The target is a bacterial methylated-DNA--protein-cysteine methyltransferase.

Target sequence: MSYQAGIFETPLAPAVAVVDDRGALVQFFFAAQGSAEFPSLRGMAIRWNDEAIIPVVRQVGEYFENQRRHFDLPLAPMGSPFQKAVWAELTKIPFGTTMSYGELAARIGQPGGARAVGRANATNPIALVVPCHRVIGADGTLTGYAGGLPLKRALLEHEGVHRQNGQLELTGPLLPC

Starting minibinder sequence: SKLSEEEFREKLREFLVGLGFLEFQAEGIFRDVLDGAEPEDYKHAFDDEEMKIFKQLYDLFMN

Every structure and effect described here comes from computational prediction, not from measurement.

The first variant is p.His44Ile, in a binder loop. The starting design has no reliable placement on the target, so His44 has no contacts to go by. Predicted binding is about the same, and the mutation is not kept. The Ile44 design cannot be placed reliably either, so this says little about the position.

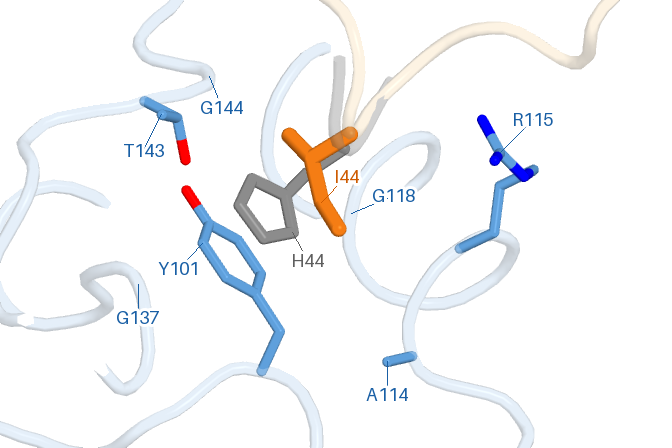
Binder mutation p.His44Ile near target Tyr101, Ala114 and Thr143, with the old side chain in gray, the new one in orange and target residues in blue. Here and below, any dashes link polar atoms that lie close in one sampled model; the discussion ignores those that don't recur across predictions.

Next is p.Phe24Trp in the binder's second helix, again with no trustworthy contacts for the old residue. The variant is a far better predicted binder and becomes the current lead. It now has a defined position, with Trp24 resting against target Phe29, Ser40 and Pro125. The larger indole probably covers enough of this mostly nonpolar patch to anchor the helix.

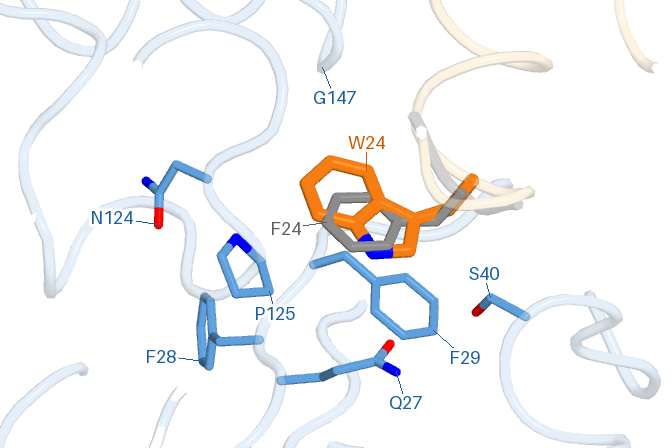
Binder mutation p.Phe24Trp beside target Phe29, Ser40 and Pro125.

On that background, p.His44Asp replaces a histidine that lies against target Tyr101 and Thr143. The result is a poorer predicted binder, so His44 stays. Asp44 still meets Tyr101 and makes a hydrogen bond to Thr143, but that bond may not repay the cost of removing a ring and partly burying a charge.

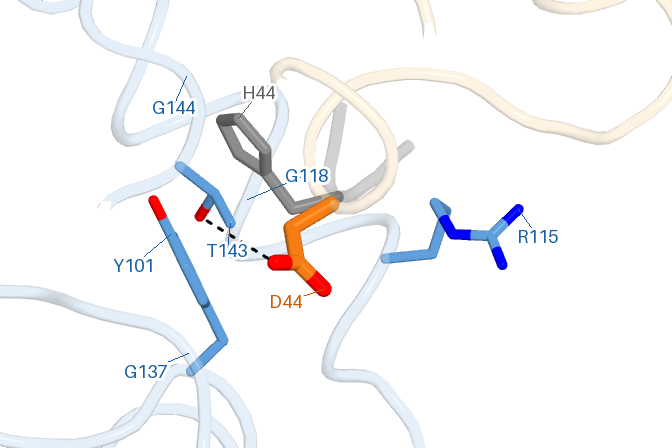
Binder mutation p.His44Asp with target Tyr101 and Thr143.

In the second helix, p.Arg31Gln changes a residue that only grazes target Ala32. This is a poorer predicted binder than the current lead and is dropped. Gln31 has no consistent partner on the target, and so small a change in contacts does not really explain the loss.

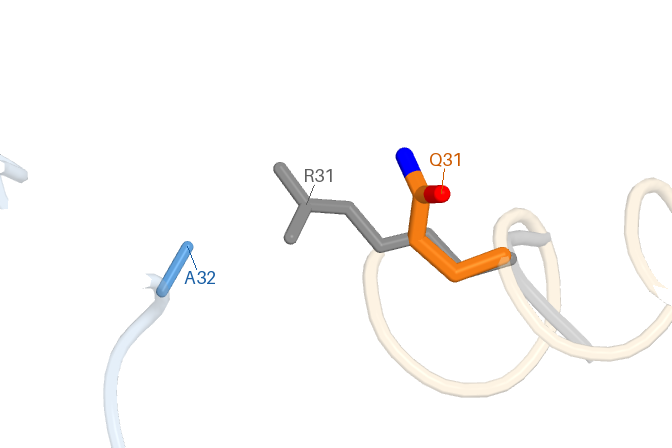
Binder mutation p.Arg31Gln near target Ala32.

The loop mutation p.Ala45Phe enlarges a residue whose only contact is a hydrogen bond from its backbone to target Arg119. It gives a better predicted binder, and Phe45 joins Trp24 in the current lead. The backbone bond survives, while the ring settles against target Ala122, Gly144, Tyr145 and Ala146, apparently filling space that a methyl group leaves empty.

Other binder residues adjust too. Trp24 reaches target Gly147, Ile29 meets target Ala146, and His44 gives up target Thr143 while gaining a backbone-to-backbone hydrogen bond with Arg119. Some of the benefit may therefore come from better seating of the whole binder.

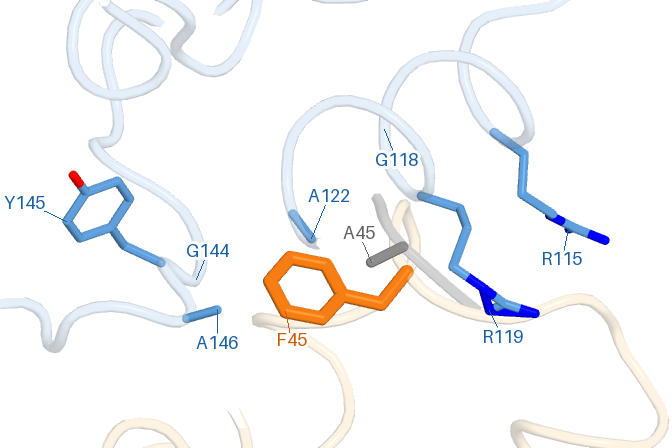
Binder mutation p.Ala45Phe among target Arg119, Ala122, Gly144, Tyr145 and Ala146.

With p.Asp32Tyr, the residue replaced is a second-helix aspartate that touches target Gly148 and Leu149 and hydrogen bonds to the Leu149 backbone. The variant is a far poorer predicted binder and is discarded. Tyr32 touches the same pair but loses the bond. Elsewhere, binder Trp24 leaves target Gly147, and binder Gln25 gains a bond to the backbone of target Ala122. A short carboxylate is well suited to accepting a bond from an exposed backbone NH, and extra bulk seems to be no substitute.

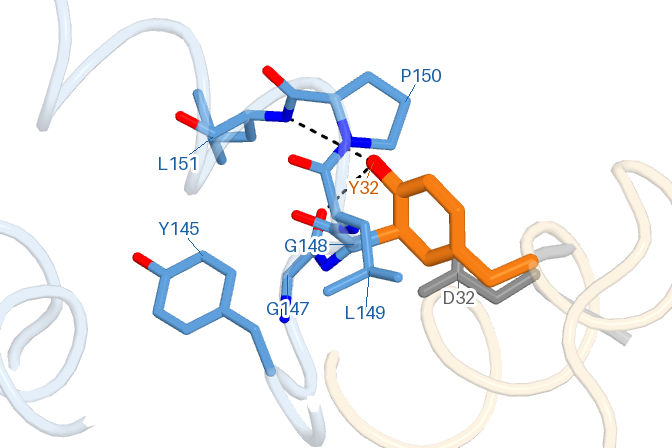
Binder mutation p.Asp32Tyr beside target Gly148, Leu149 and Pro150.

Then comes p.Phe21Leu, at a binder loop residue whose ring sits against target Arg119, Ala122 and Thr123. A far poorer predicted binder results, and Phe21 is retained. The complex no longer has a dependable arrangement. Leucine is still hydrophobic, so what matters is probably the size and flat face of the ring, which can lie along an arginine side chain.

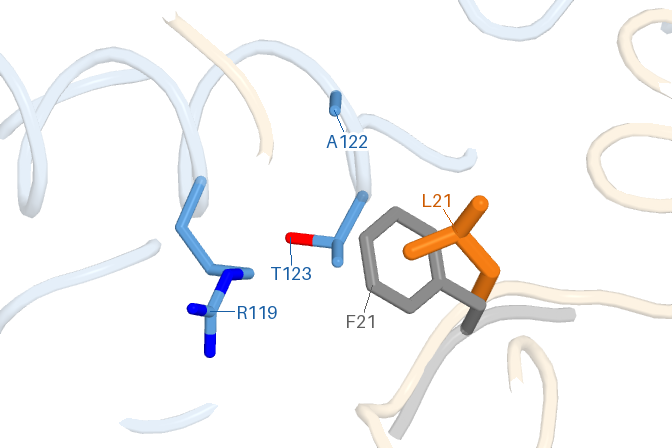
Binder mutation p.Phe21Leu with target Arg119, Ala122 and Thr123.

The mutation p.Asp41His alters a loop residue that shares a backbone-to-backbone hydrogen bond with target Gly144. Predicted binding is essentially unchanged, and the current lead stands. His41 makes the same bond, as one might expect for a contact that uses no side-chain atoms.

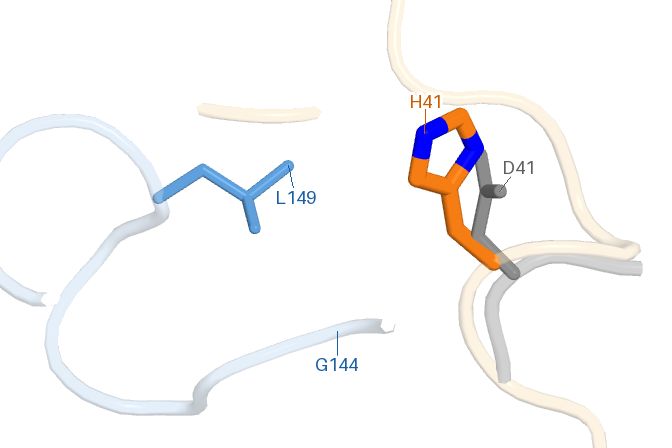
Binder mutation p.Asp41His near target Gly144 and Leu149.

One variant combines p.Arg31Phe and p.His44Asp. In the current lead, Arg31 has no lasting target contact, while His44 touches target Tyr101 and Ala114 and shares a backbone bond with Arg119. The pair makes a far poorer predicted binder, and neither is kept. Phe31 finds no partner, and Asp44 holds on to Tyr101 and the backbone bond but loses Ala114. Aspartate is a reasonable suspect given its earlier result alone, although an exposed phenylalanine could add to the damage.

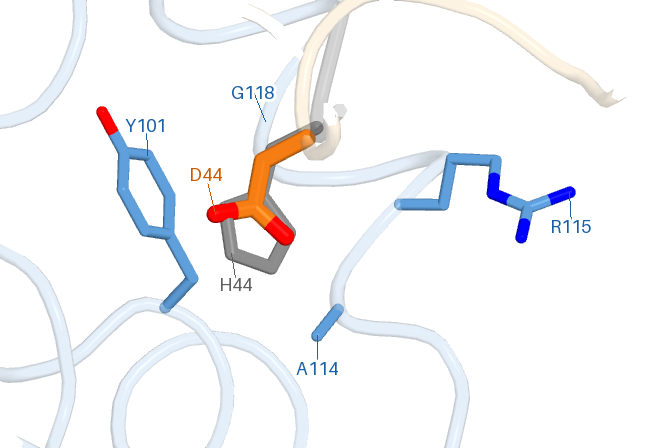
Binder mutation p.His44Asp with target Tyr101, Ala114 and Arg115.

Another pair, p.Leu22Trp and p.Tyr42Trp, changes two loop residues: Leu22 contacts target Gln27 and Pro125, and Tyr42 contacts target Gly144. This variant is a far poorer predicted binder and is set aside. Both tryptophans keep those partners. Trp22 also hydrogen bonds to the backbone of target Thr123, while binder Gln25 loses its own bond there and picks one up at target Ala122. The added bulk may disturb Gln25, but the effects of the two mutations cannot be separated.

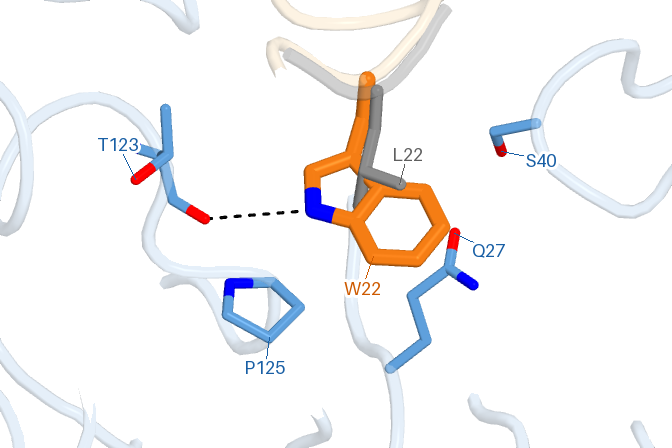
Binder mutation p.Leu22Trp beside target Gln27, Thr123 and Pro125.

Back at the loop residue that pairs with the backbone of target Gly144, p.Asp41Glu lengthens the side chain and preserves its charge. The variant is neither a better nor a poorer predicted binder, so it is not adopted. Glu41 keeps the Gly144 bond. A bond from the backbone of binder Phe46 to target Arg115 disappears, apparently at little cost.

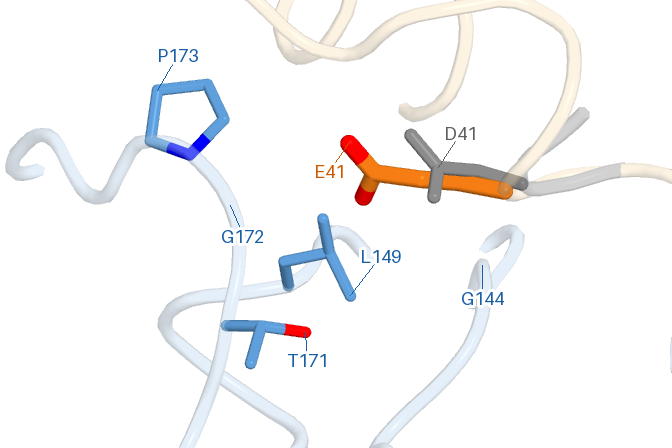
Binder mutation p.Asp41Glu near target Gly144, Leu149 and Thr171.

In the second helix, p.Gln25Leu replaces a glutamine that hydrogen bonds to the backbones of target Thr123 and Asn124 and fits against Thr123 and Ala146. The design becomes a far poorer predicted binder, so Gln25 remains. No convincing placement emerges for the variant. Leucine is similar in size, but its side chain cannot hydrogen bond, which suggests that the amide helps hold the binder in register on this target loop.

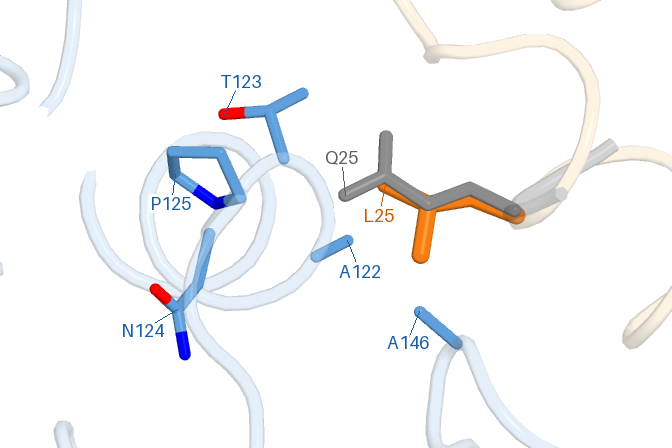
Binder mutation p.Gln25Leu among target Thr123, Asn124 and Ala146.

The combination of p.Asp32Val and p.Glu50Trp exchanges two acidic residues. Asp32 sits at target Gly148 and Leu149, bonding to the latter's backbone, and Glu50 in the third helix forms a salt bridge with target Arg119. Together they yield a far poorer predicted binder, which is not carried forward. Its position is too uncertain to read new contacts from. Neither new side chain can reproduce the old polar interaction, so either loss, or both, could be responsible.

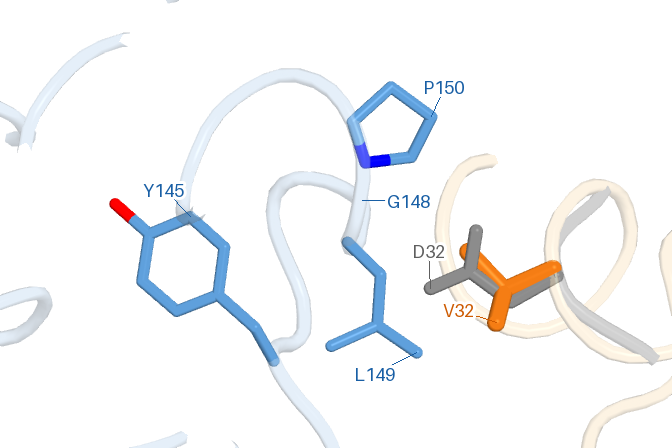
Binder mutation p.Asp32Val, overlaid on the earlier design's placement, near target Gly148 and Leu149.

With p.Trp24Leu, a branched aliphatic side chain replaces the indole that contacts target Phe29, Pro125 and Gly147. This is a far poorer predicted binder, and the current lead keeps Trp24. The variant has no well-defined binding mode. Hydrophobicity alone seems insufficient here, and the patch probably calls for a broad aromatic surface.

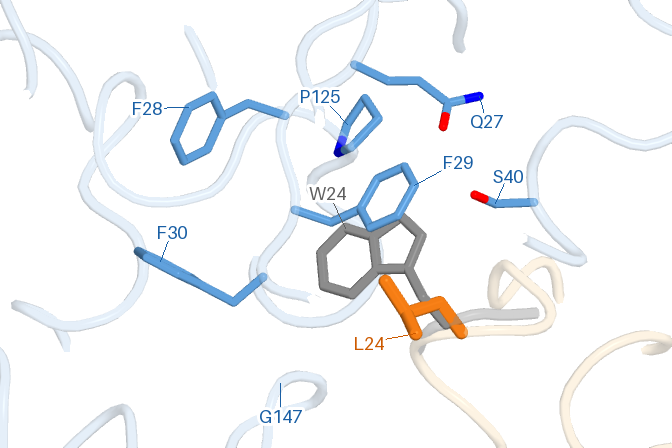
Binder mutation p.Trp24Leu beside target Phe29, Pro125 and Gly147.

Next, p.Asp35Arg comes together with p.Asp41Leu. Asp35, in the second helix, makes no persistent target contact, and Asp41 has only its backbone bond with target Gly144. The variant is a better predicted binder, and both mutations enter the current lead. Arg35 lies against target Pro150 and Leu175, while Leu41 keeps the backbone bond and adds packing with target Thr143, Gly144 and Leu149. The bond from binder Phe46 to target Arg115 is lost. Both new side chains plausibly extend the nonpolar contact, arginine through its long stem, but neither can be credited alone.

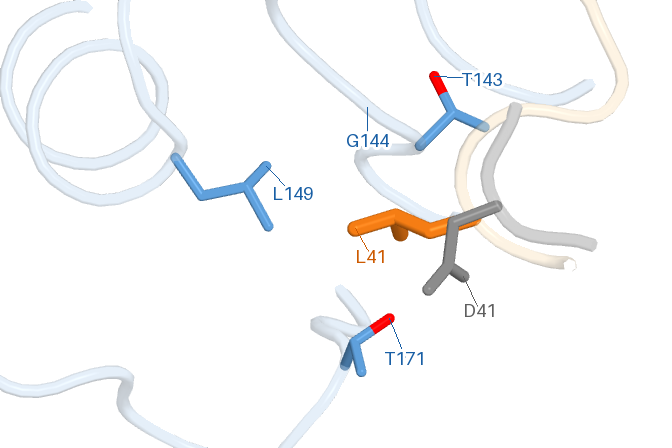
Binder mutation p.Asp41Leu with target Thr143, Gly144 and Leu149.

The following variant carries p.Trp24Phe and p.Arg35Asn. At this point Trp24 touches target Phe29 and Pro125, and Arg35 touches target Pro150 and Leu175. The outcome is a poorer predicted binder, leaving the current lead in place. Phe24 reaches the same two partners with a smaller ring, whereas Asn35 has no stable contact, and either change could account for the decline. Unlike the starting design, this Phe24 binder still has a defined placement, perhaps thanks to Phe45 and Leu41.

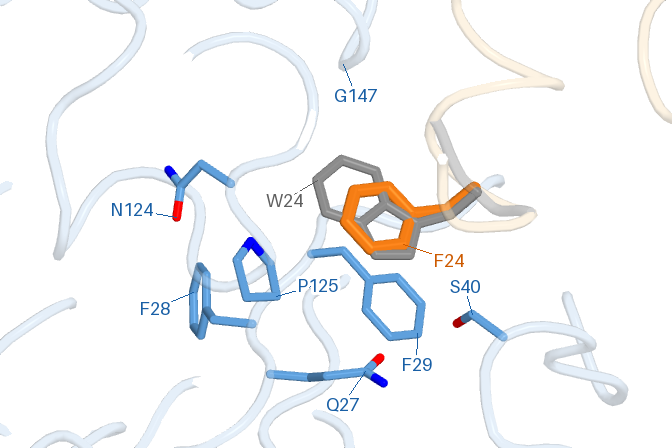
Binder mutation p.Trp24Phe beside target Phe29 and Pro125.

The loop mutation p.Phe46Ile affects a residue that only brushes target Arg115 and Arg119. It gives a comparable predicted binder and is not kept. Ile46 is just as peripheral, though its neighbors shift. The backbone of binder Lys43 bonds to target Arg115, binder His44 gains target Thr143 but loses its backbone bond with Arg119, and binder Phe45 trades target Tyr145 for Gly118. These gains and losses may roughly cancel.

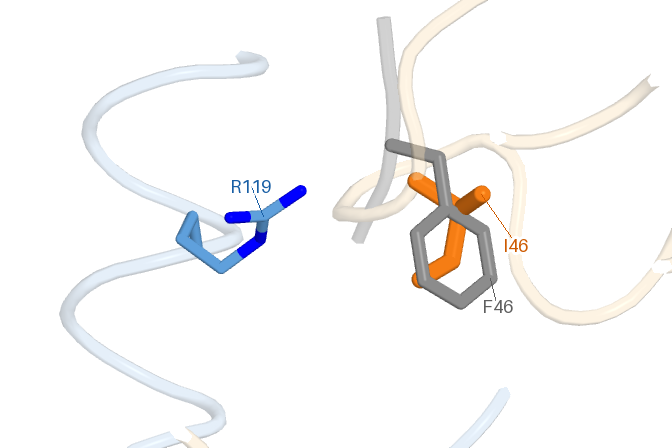
Binder mutation p.Phe46Ile near target Arg119.

In the second helix, p.Arg31Leu replaces an arginine with no regular partner on the target. Predicted binding stays about level, and Arg31 remains. Leu31 does not engage the target either, which fits a position outside the main interface and leaves the earlier loss with glutamine unexplained.

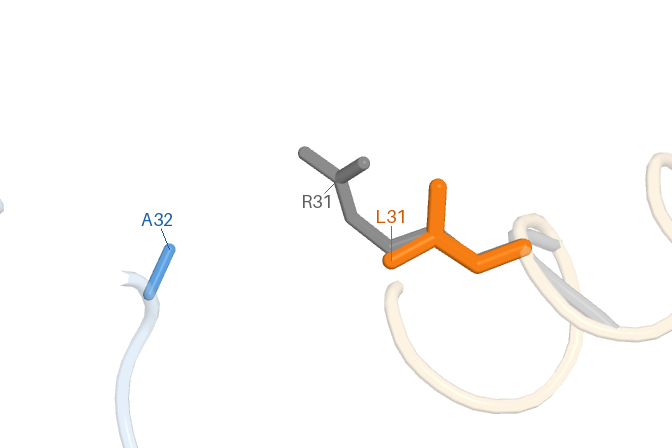
Binder mutation p.Arg31Leu near target Ala32.

The best design overall carries p.Phe24Trp, p.Asp35Arg, p.Asp41Leu and p.Ala45Phe. It is a far better predicted binder than the start, with a confidently modelled interface.

Final sequence: SKLSEEEFREKLREFLVGLGFLEWQAEGIFRDVLRGAEPELYKHFFDDEEMKIFKQLYDLFMN

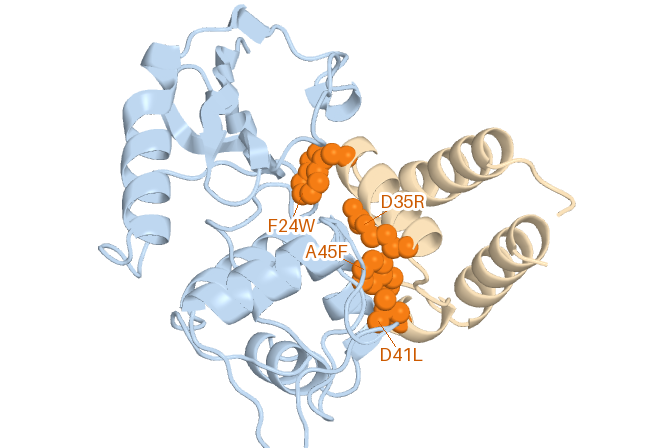
The whole final complex, with the target in pale blue, the binder in pale orange and the side chains that differ from the start as orange spheres.

For this target, the predictions favor aromatic anchors on the binder: Trp24 against target Phe29 and Pro125, Phe21 against target Arg119, Ala122 and Thr123, and Phe45 against target Ala122, Gly144 and Tyr145. They also favor polar side chains that bond to the backbone of the target's loops, with binder Gln25 at Thr123 and Asn124, and binder Asp32 at Leu149.

Around that core, histidine is preferred to aspartate at binder position 44, next to target Tyr101. Binder Arg35 and Leu41 are favored as a pair, extending the packing toward target Leu149, Pro150 and Leu175. Binder Asp48 and Glu50 form modelled salt bridges with target Arg115 and Arg119, respectively, so acidic residues look suitable there, although neither is tested alone.

The predictions argue against shrinking the rings at binder positions 21 and 24 to leucine, replacing Gln25 or Asp32 with hydrophobic side chains, or putting tryptophan at both 22 and 42. The mutations tried at positions 31 and 46, which hardly reach the target, bring no predicted gain.